# Side-chain changes in a nanobody modelled against a ChrR-like cupin protein

The starting design is a 123-residue nanobody (VHH) that sits on a surface made mostly of loops in its target, a ChrR-like cupin domain-containing protein from Roseobacteraceae. All structures and binding outcomes described here are computed predictions, not measurements.

Target: MTILKTSCRSFLPMLIAVGLLAQPVSADSHVGNAAVALADAVFQPFGDTPIEIAVLNGNPQTGPSAVLLKFPPNFPGAMHTHTHGYHAVVISGGSKHWIAGQSEEDVPLQRPGDYWYQIGGEAHQDSFPTDVPTIIYVQFEGPLDVEPAE

Starting design: QLQLQESGPGLVKPSETLSLTCTVSGGSNPFVFQKWGWIRQPPGKGLEWIGHISFSRRTKYNPSLENRVTISVDTSKNQFSLKLSSVTAADTAVYYCARPPLGGPRPGDFDYRGQGTLVTVSS

In silico complex, binder last:
Amino acid sequence: MTILKTSCRSFLPMLIAVGLLAQPVSADSHVGNAAVALADAVFQPFGDTPIEIAVLNGNPQTGPSAVLLKFPPNFPGAMHTHTHGYHAVVISGGSKHWIAGQSEEDVPLQRPGDYWYQIGGEAHQDSFPTDVPTIIYVQFEGPLDVEPAE
Amino acid sequence: QLQLQESGPGLVKPSETLSLTCTVSGGSNPFVFQKWGWIRQPPGKGLEWIGHISFSRRTKYNPSLENRVTISVDTSKNQFSLKLSSVTAADTAVYYCARPPLGGPRPGDFDYRGQGTLVTVSS
Repeated sequence: MTILKTSCRSFLPMLIAVGLLAQPVSADSHVGNAAVALADAVFQPFGDTPIEIAVLNGNPQTGPSAVLLKFPPNFPGAMHTHTHGYHAVVISGGSKHWIAGQSEEDVPLQRPGDYWYQIGGEAHQDSFPTDVPTIIYVQFEGPLDVEPAE
Repeated sequence: QLQLQESGPGLVKPSETLSLTCTVSGGSNPFVFQKWGWIRQPPGKGLEWIGHISFSRRTKYNPSLENRVTISVDTSKNQFSLKLSSVTAADTAVYYCARPPLGGPRPGDFDYRGQGTLVTVSS
């Protein structure tokens, strides 16, 4: 009885319920060759945001990674930074991307197939002004972080 | 049902290091795609942000404290910690561990916090 349970924790009903609602981010990620059909991608909540993330390759906690991000319709985003840069391609829906000093009106709506690169450390914002969810492929060049910016 | 629980000594001598631990329980994926941090409230004053650590271990600290603060994570224990070195009476406060919004507005905003623990700096 020592290996299979923590004797000071008796949360069986709660752990089962929680386990049924979400999958671990890195459970299906591995180093090496990978192929994932879009319909089979496993999305999970991105923290406390309405954004969802599916890890395709690598581990965004520890290093470079390839992910899908899924945004709700008409998501306005907020100005932010990442320590490391990223490559991005619109998979479905549409997005606008701008850096500090620009505005949403200054930039075009990006469509499926369109690509952009964002350098690390630079404040930027993304909005998703479509009536359907938007999915973006992102390749992060290093561990993912997010900090608010102006 | 996320729960945050502060632990550590309630009394610290001047010039020593204040050390607190926060145990995180409940919620799904508590250390995946989240930030965790510390705030404090000195007697008779407002809340003061101390700092936070992201899931990728990058830290951000209040500039007024940054030369004395270390925040770290032990995911195997579902814990994160605060060390504040070289304390003085001015560091007497109720200390809270907290969860700031991931992509939220400003450093120091939070959506969950613990009950708080009083730490007194005294001889």

Numbering is sequential along each chain and follows no antibody scheme. Residues belong to the binder unless assigned to the target.

In CDR1, Phe33 rests against target Gln44, Phe46, Ile53 and Pro60, and Lys35 forms a salt bridge with target Glu147. CDR2 lies along the target stretch from Pro143 to Glu147, while CDR3 meets target Phe46 and Asp48. Each design modifies the working design, meaning the best one so far.

## Design 1: Phe31 to Lys

Phe31 in CDR1 only grazes target Gln61. Upon its change to Lys, the complex is predicted to form much less readily. The variant cannot be placed reliably on the target, and the slight original contact does not explain the loss. The ring may support the shape of CDR1.

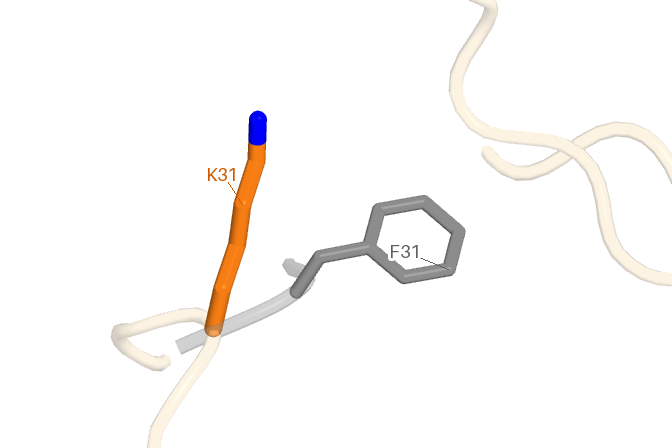
Phe31 (gray) to Lys (orange), overlaid on the earlier pose, with no target residue (blue in other close-ups) near enough to draw. In every panel, a dashed line is a polar contact in that particular model; the description keeps to bonds found in a majority of the models.

## Design 2: Gly104 to Ile

Gly104 in CDR3 lies just within reach of target Pro148. Changing it to Ile seems to diminish predicted affinity. No dependable binding orientation emerges; a branched side chain may restrict a turn that glycine allows.

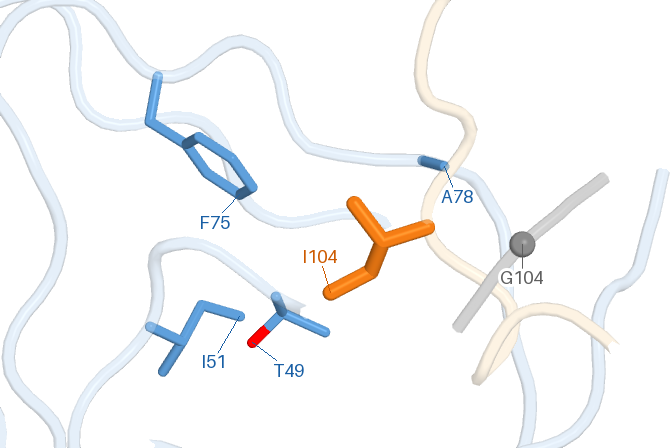
Gly104 to Ile, with target Thr49, Ile51, Phe75 and Ala78.

## Design 3: Leu102 to Glu

Leu102 in CDR3 leans on target Phe46, and its backbone hydrogen-bonds to target Asp48. The binder with Glu here is predicted to underperform the working design. Its placement is uncertain, but Glu plausibly gives up a hydrophobic contact while bringing negative charge toward an acidic residue.

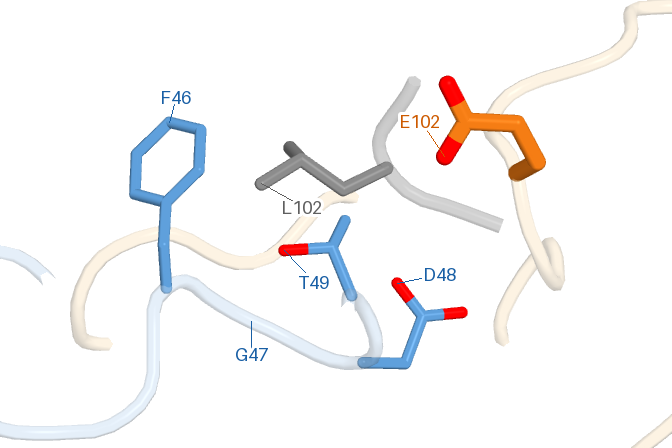
Leu102 to Glu, overlaid on the earlier pose, with target Phe46, Gly47, Asp48 and Thr49.

## Design 4: Gly104 to Ala

Gly104, at the edge of target Pro148, gains just a methyl group. In this model, Ala appears to leave the binder much worse at binding. The complex again has no reliable arrangement. Since even so small a side chain is costly, backbone conformation is a likelier cause than bulk.

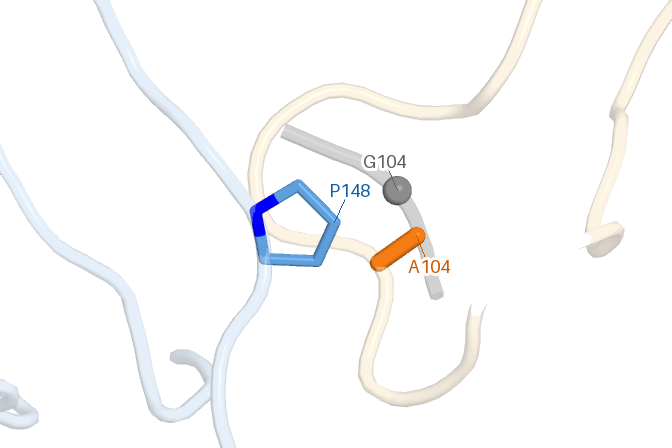
Gly104 to Ala, with target Pro148.

## Design 5: Arg58 to Ile

Arg58 in CDR2 lies against target Thr83 and Asp145, forming a salt bridge with the latter. Upon its change to Ile, the complex is predicted to form much more readily. Ile58 sits against target Pro143 and Asp145, while Gln34 loses contact with target Gly47. A compact nonpolar group beside the proline ring may be worth more than a salt bridge that requires a flexible arginine to shed water and hold still. This becomes the working design.

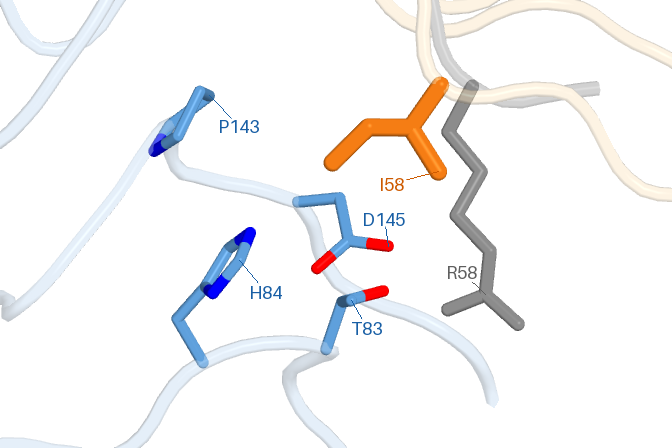
Arg58 to Ile, with target Thr83, His84, Pro143 and Asp145.

## Design 6: Lys60 to Asn

Lys60 in CDR2 runs alongside target Glu147. Changing it to Asn seems to diminish modelled affinity. Asn60 scarcely reaches the glutamate, the binder shifts, and Ile58 leaves target Pro143. The length and positive charge of lysine probably help to seat CDR2.

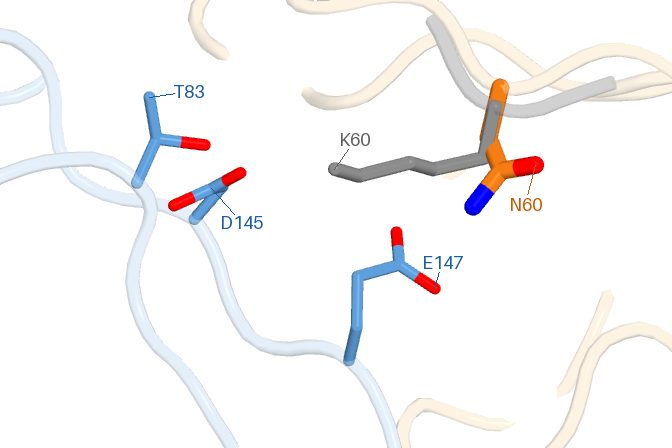
Lys60 to Asn, with target Thr83, Asp145 and Glu147.

## Design 7: Gly104 to Gln

Gly104, still skimming target Pro148, receives a long polar side chain. The binder with Gln here is predicted to underperform the working design by a wide margin. It has no trustworthy placement. Small, branched and polar replacements have all lost ground, which suggests that the loop depends on glycine's backbone freedom.

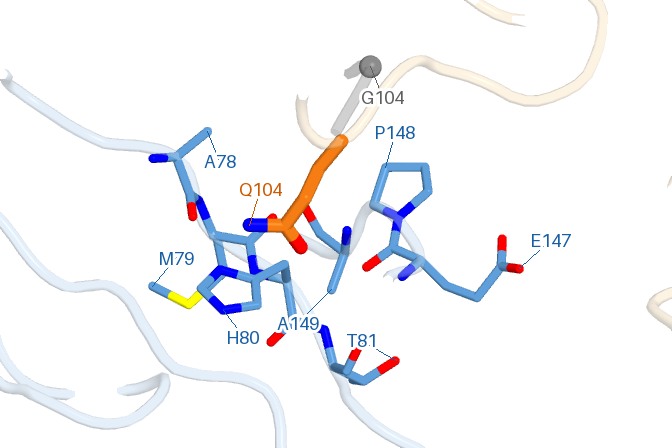
Gly104 to Gln, overlaid on the earlier pose, with target residues including Ala78, His80, Glu147 and Pro148.

## Design 8: Val32 to Gln, Ile58 to Arg and Gly104 to Ala

Val32 in CDR1 brushes target Gln44, Ile58 contacts target Pro143 and Asp145, and Gly104 borders target Pro148. In this model, the three changes appear to leave the binder much worse at binding. Gln32 lightly touches target Gln44 and Gln61, Arg58 meets target Thr83 and hydrogen-bonds to target His84, and Ala104 presses on target His80 and Pro148. Ser56 loses target Pro143. Earlier results cast suspicion on Arg58 and Ala104, although this design cannot separate the effects.

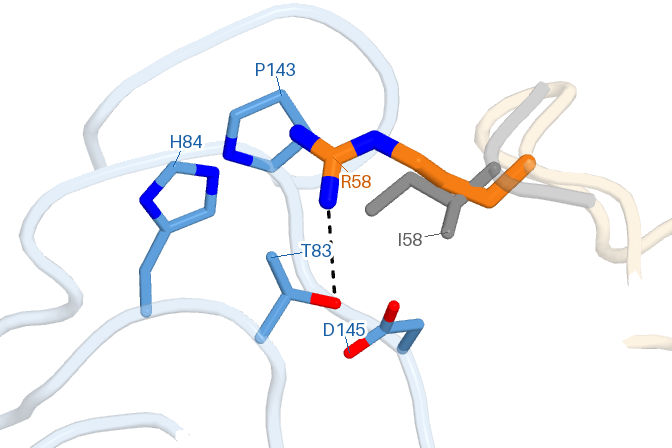
Ile58 to Arg, with target Thr83, His84, Pro143 and Asp145.

## Design 9: Phe55 to Tyr

Phe55 in CDR2 nestles among target Phe46, Gln61 and Leu144. Upon its change to Tyr, the complex is predicted to form far less readily. Tyr55 keeps only target Gln61. The added hydroxyl is probably hard to accommodate in this nonpolar site, displacing the ring from its hydrophobic partners.

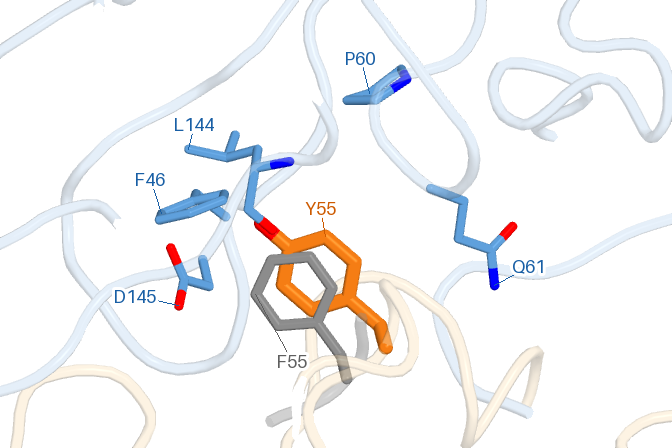
Phe55 to Tyr, with target Phe46, Pro60, Gln61, Leu144 and Asp145.

## Design 10: His52 to Arg

His52 in CDR2 rests on target Glu147 and hydrogen-bonds to it. Changing it to Arg seems to diminish predicted affinity sharply. Arg52 forms a salt bridge with that glutamate and Gln34 regains target Gly47, so the contacts do not explain the loss. Another long cation may be poorly accommodated where Lys35 and Lys60 already converge.

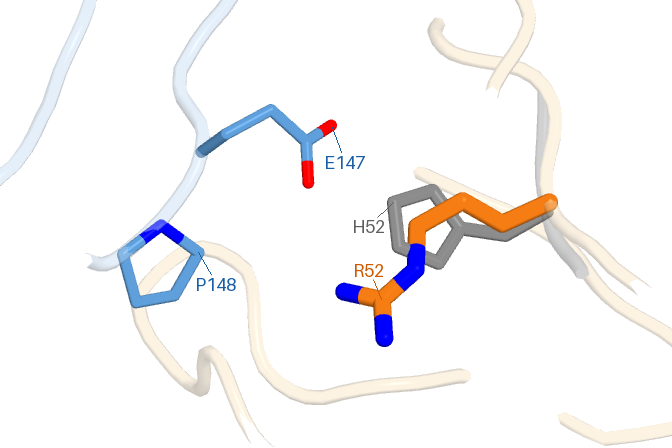
His52 to Arg, with target Glu147 and Pro148.

## Design 11: His52 to Asn

The same His52, hydrogen-bonded to target Glu147, gives way to a smaller amide. The binder with Asn here is predicted to underperform the working design. Asn52 makes only glancing contact with the glutamate and lacks the hydrogen bond. Taken with the Arg result, this suggests that histidine has the reach and shape that suit the site.

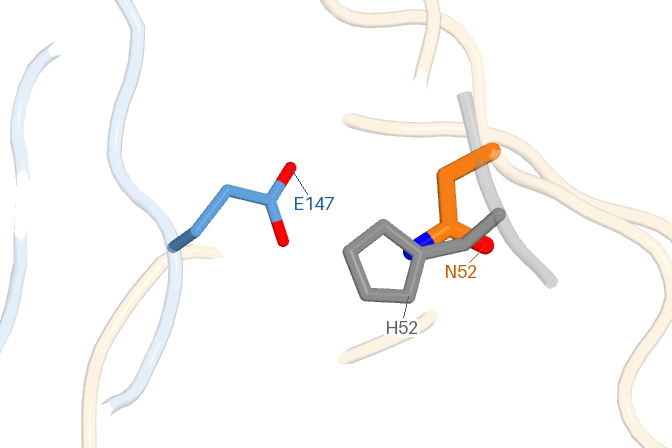
His52 to Asn, with target Glu147.

## Design 12: Gly103 to Leu

Gly103 in CDR3 makes marginal contact with target Thr49 and Val146. In this model, changing it to Leu appears to leave the binder better at binding. Leu103 settles against both residues, probably filling vacant space beside their methyl groups. The working design now carries Ile58 and Leu103.

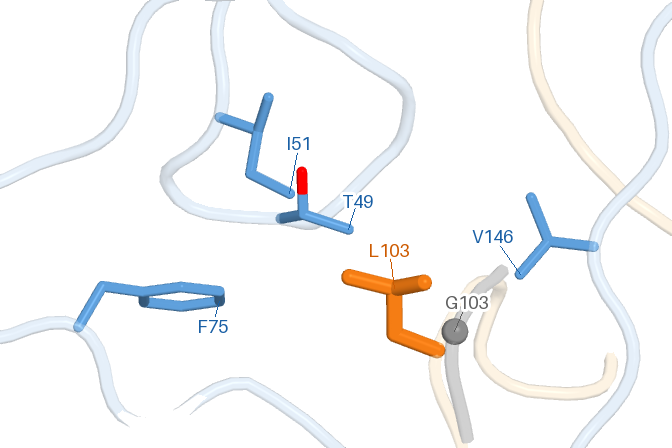
Gly103 to Leu, with target Thr49, Ile51, Phe75 and Val146.

## Design 13: Val32 to Gln, Pro101 to Leu and Pro105 to Arg

Val32 and the CDR3 residues Pro101 and Pro105 just reach target Gln44, Asp48 and Pro148, respectively. Upon the three changes, the complex is predicted to form more readily. The new side chains remain equally peripheral. Gln34 and Leu102 gain contact with target Gly47, while Phe33, Phe55 and Leu103 lose target Pro60, Phe46 and Val146, respectively. Removing the prolines may let CDR3 settle differently, but the contacts offer no clear explanation and no single change can be credited. All three enter the working design.

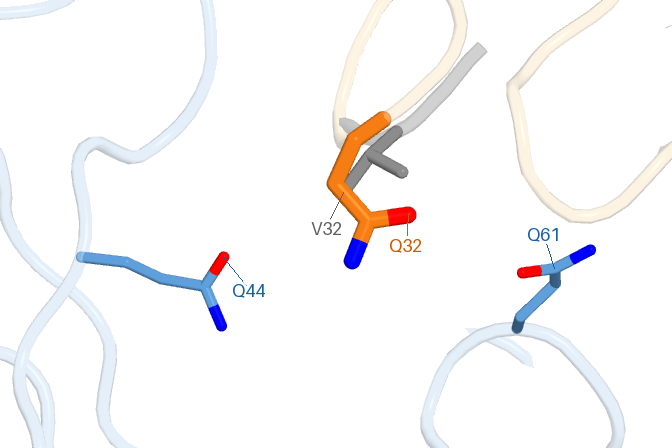
Val32 to Gln, with target Gln44 and Gln61.

## Design 14: Arg106 to Tyr

Arg106 in CDR3 only skims target Pro148. Changing it to Tyr seems to leave predicted affinity essentially intact. Tyr106 is no more engaged, consistent with a position that contributes little to the interface. The working design keeps Arg106.

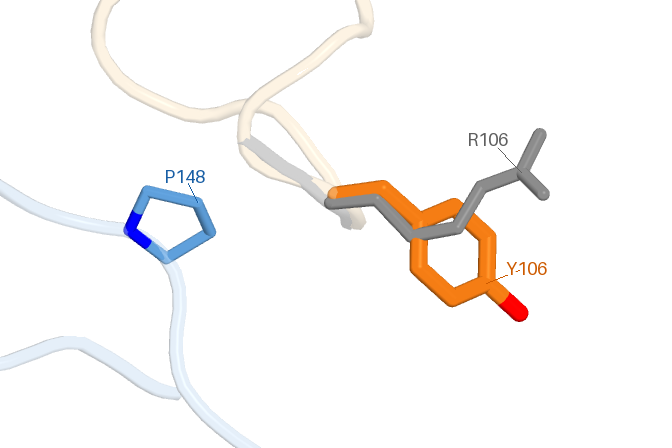
Arg106 to Tyr, with target Pro148.

## Design 15: Ile58 to Tyr

Ile58 sits against target Pro143 and Asp145. The binder with Tyr here roughly matches the working design in predicted binding. Tyr58 keeps those partners, adds target Thr83 and His84, and hydrogen-bonds to the histidine. Phe33 regains target Pro60, while Ser56 loses target Pro143. An uncharged side chain covering that proline may be what matters, with further reach adding little. Ile58 is retained.

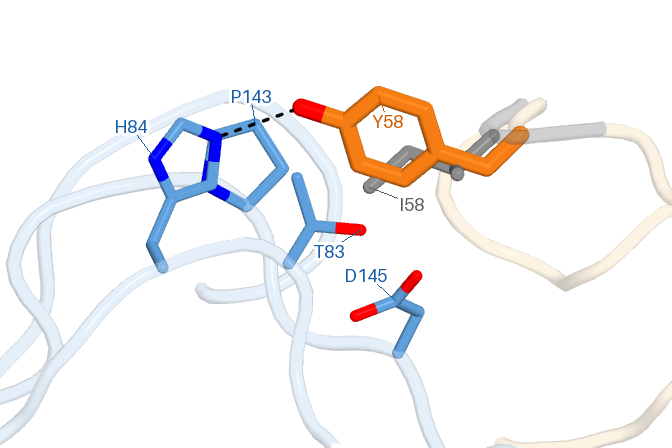
Ile58 to Tyr, with target Thr83, His84, Pro143 and Asp145.

## Design 16: Gln34 to His, Ser56 to His and Arg105 to Leu

Gln34 contacts target Gly47, and Arg105 grazes target Pro148. Ser56 in CDR2 fits against target Gln61 and Pro143 and hydrogen-bonds to the backbone of target Leu144. In this model, the three changes appear to leave the binder much worse at binding. The replacements preserve these contacts, His56 adds target Asp145, and Phe33 regains target Pro60. However, Ile58 loses target Pro143 and Leu102 loses target Gly47. The larger His56 may push Ile58 aside, though its effect is not isolated.

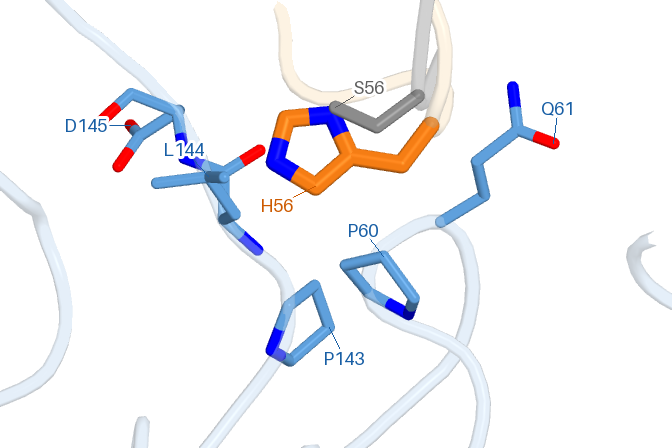
Ser56 to His, with target Pro60, Gln61, Pro143, Leu144 and Asp145.

## Design 17: Ser56 to Ile, Leu101 to Tyr and Arg105 to Phe

Ser56 hydrogen-bonds to the backbone of target Leu144, while Leu101 and Arg105 lightly touch target Asp48 and Pro148. Upon the three changes, the complex is predicted to form far less readily. Tyr101 and Phe105 engage those neighbours more closely, and Phe33 regains target Pro60. Ile56 contacts target Gln61, Pro143, Leu144 and Asp145 but lacks the hydrogen bond. Ile58 loses target Pro143 and Asp145, and Leu102 loses target Gly47. Crowding at position 56 is again plausible, but both this design and the previous one also remove Arg105.

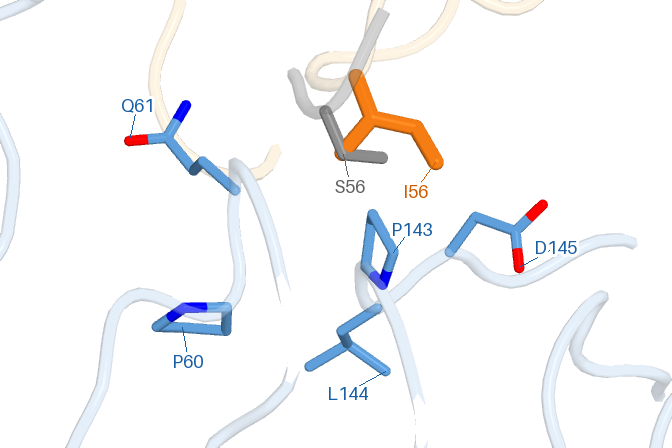
Ser56 to Ile, with target Pro60, Gln61, Pro143, Leu144 and Asp145.

## Design 18: Arg99 to His

Arg99 in CDR3 just reaches target Asp48. Changing it to His seems to diminish computed affinity. His99 stays marginal, Gln34 and Leu102 lose target Gly47, and Leu103 regains target Val146. Arginine may offset the repulsion between binder Asp111 and target Asp48, which a mostly neutral histidine would do poorly.

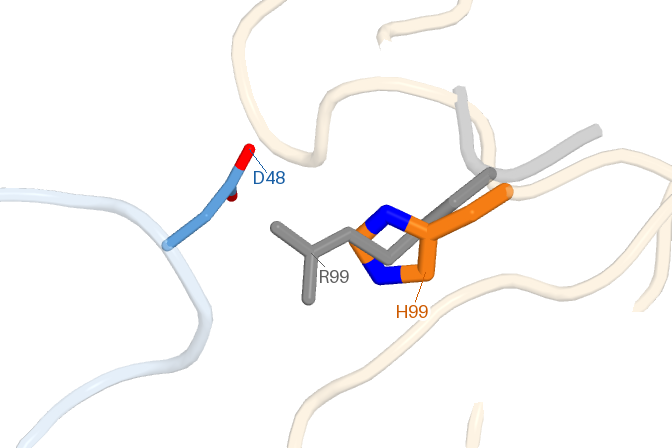
Arg99 to His, with target Asp48.

## The resulting design

The best design overall is design 13, which carries Val32 to Gln, Arg58 to Ile, Pro101 to Leu, Gly103 to Leu and Pro105 to Arg. It is predicted to bind far better than the starting design, and its interface is modelled with confidence.

Final design: QLQLQESGPGLVKPSETLSLTCTVSGGSNPFQFQKWGWIRQPPGKGLEWIGHISFSRITKYNPSLENRVTISVDTSKNQFSLKLSSVTAADTAVYYCARPLLLGRRPGDFDYRGQGTLVTVSS

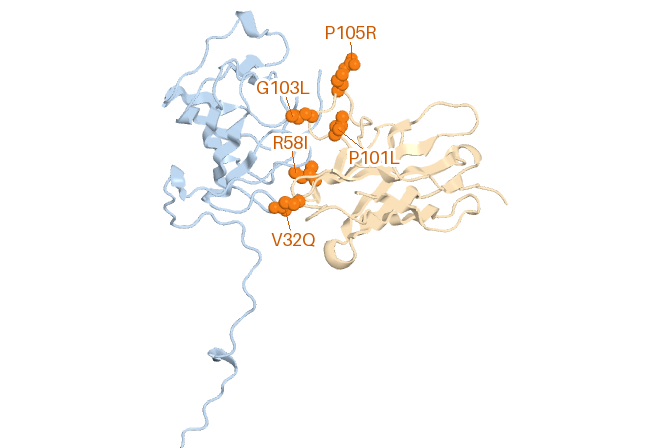
The final complex, with the target pale blue, the binder pale orange and side chains that differ from the start as orange spheres.

## What the predictions favor

The predictions favor hydrophobic side chains on the nonpolar parts of the target's loops. Phe33 and Leu102 cover target Phe46, Phe55 meets target Leu144, and Leu103 ends up against target Thr49 and Phe75. Position 58 suits an uncharged residue that covers target Pro143, with Ile and Tyr serving about equally.

The favored polar contacts appear to depend on fit. Lys35, His52 and Lys60 gather around target Glu147, and the small Ser56 hydrogen-bonds to the backbone of target Leu144. Within CDR3, the predictions prefer Arg to His at position 99, near target Asp48, and Gly to every replacement tried at position 104.

They disfavor Lys at binder position 31, Arg at 52 or 58, Asn at 52 or 60, Tyr at 55 and Glu at 102. Larger residues at 56 and hydrophobic ones at 105 are suspect, although they appear only together. A salt bridge or added contact does not by itself improve predicted binding: this surface seems to reward side chains that fill nonpolar space while leaving the hydrogen bonds of CDR2 in place.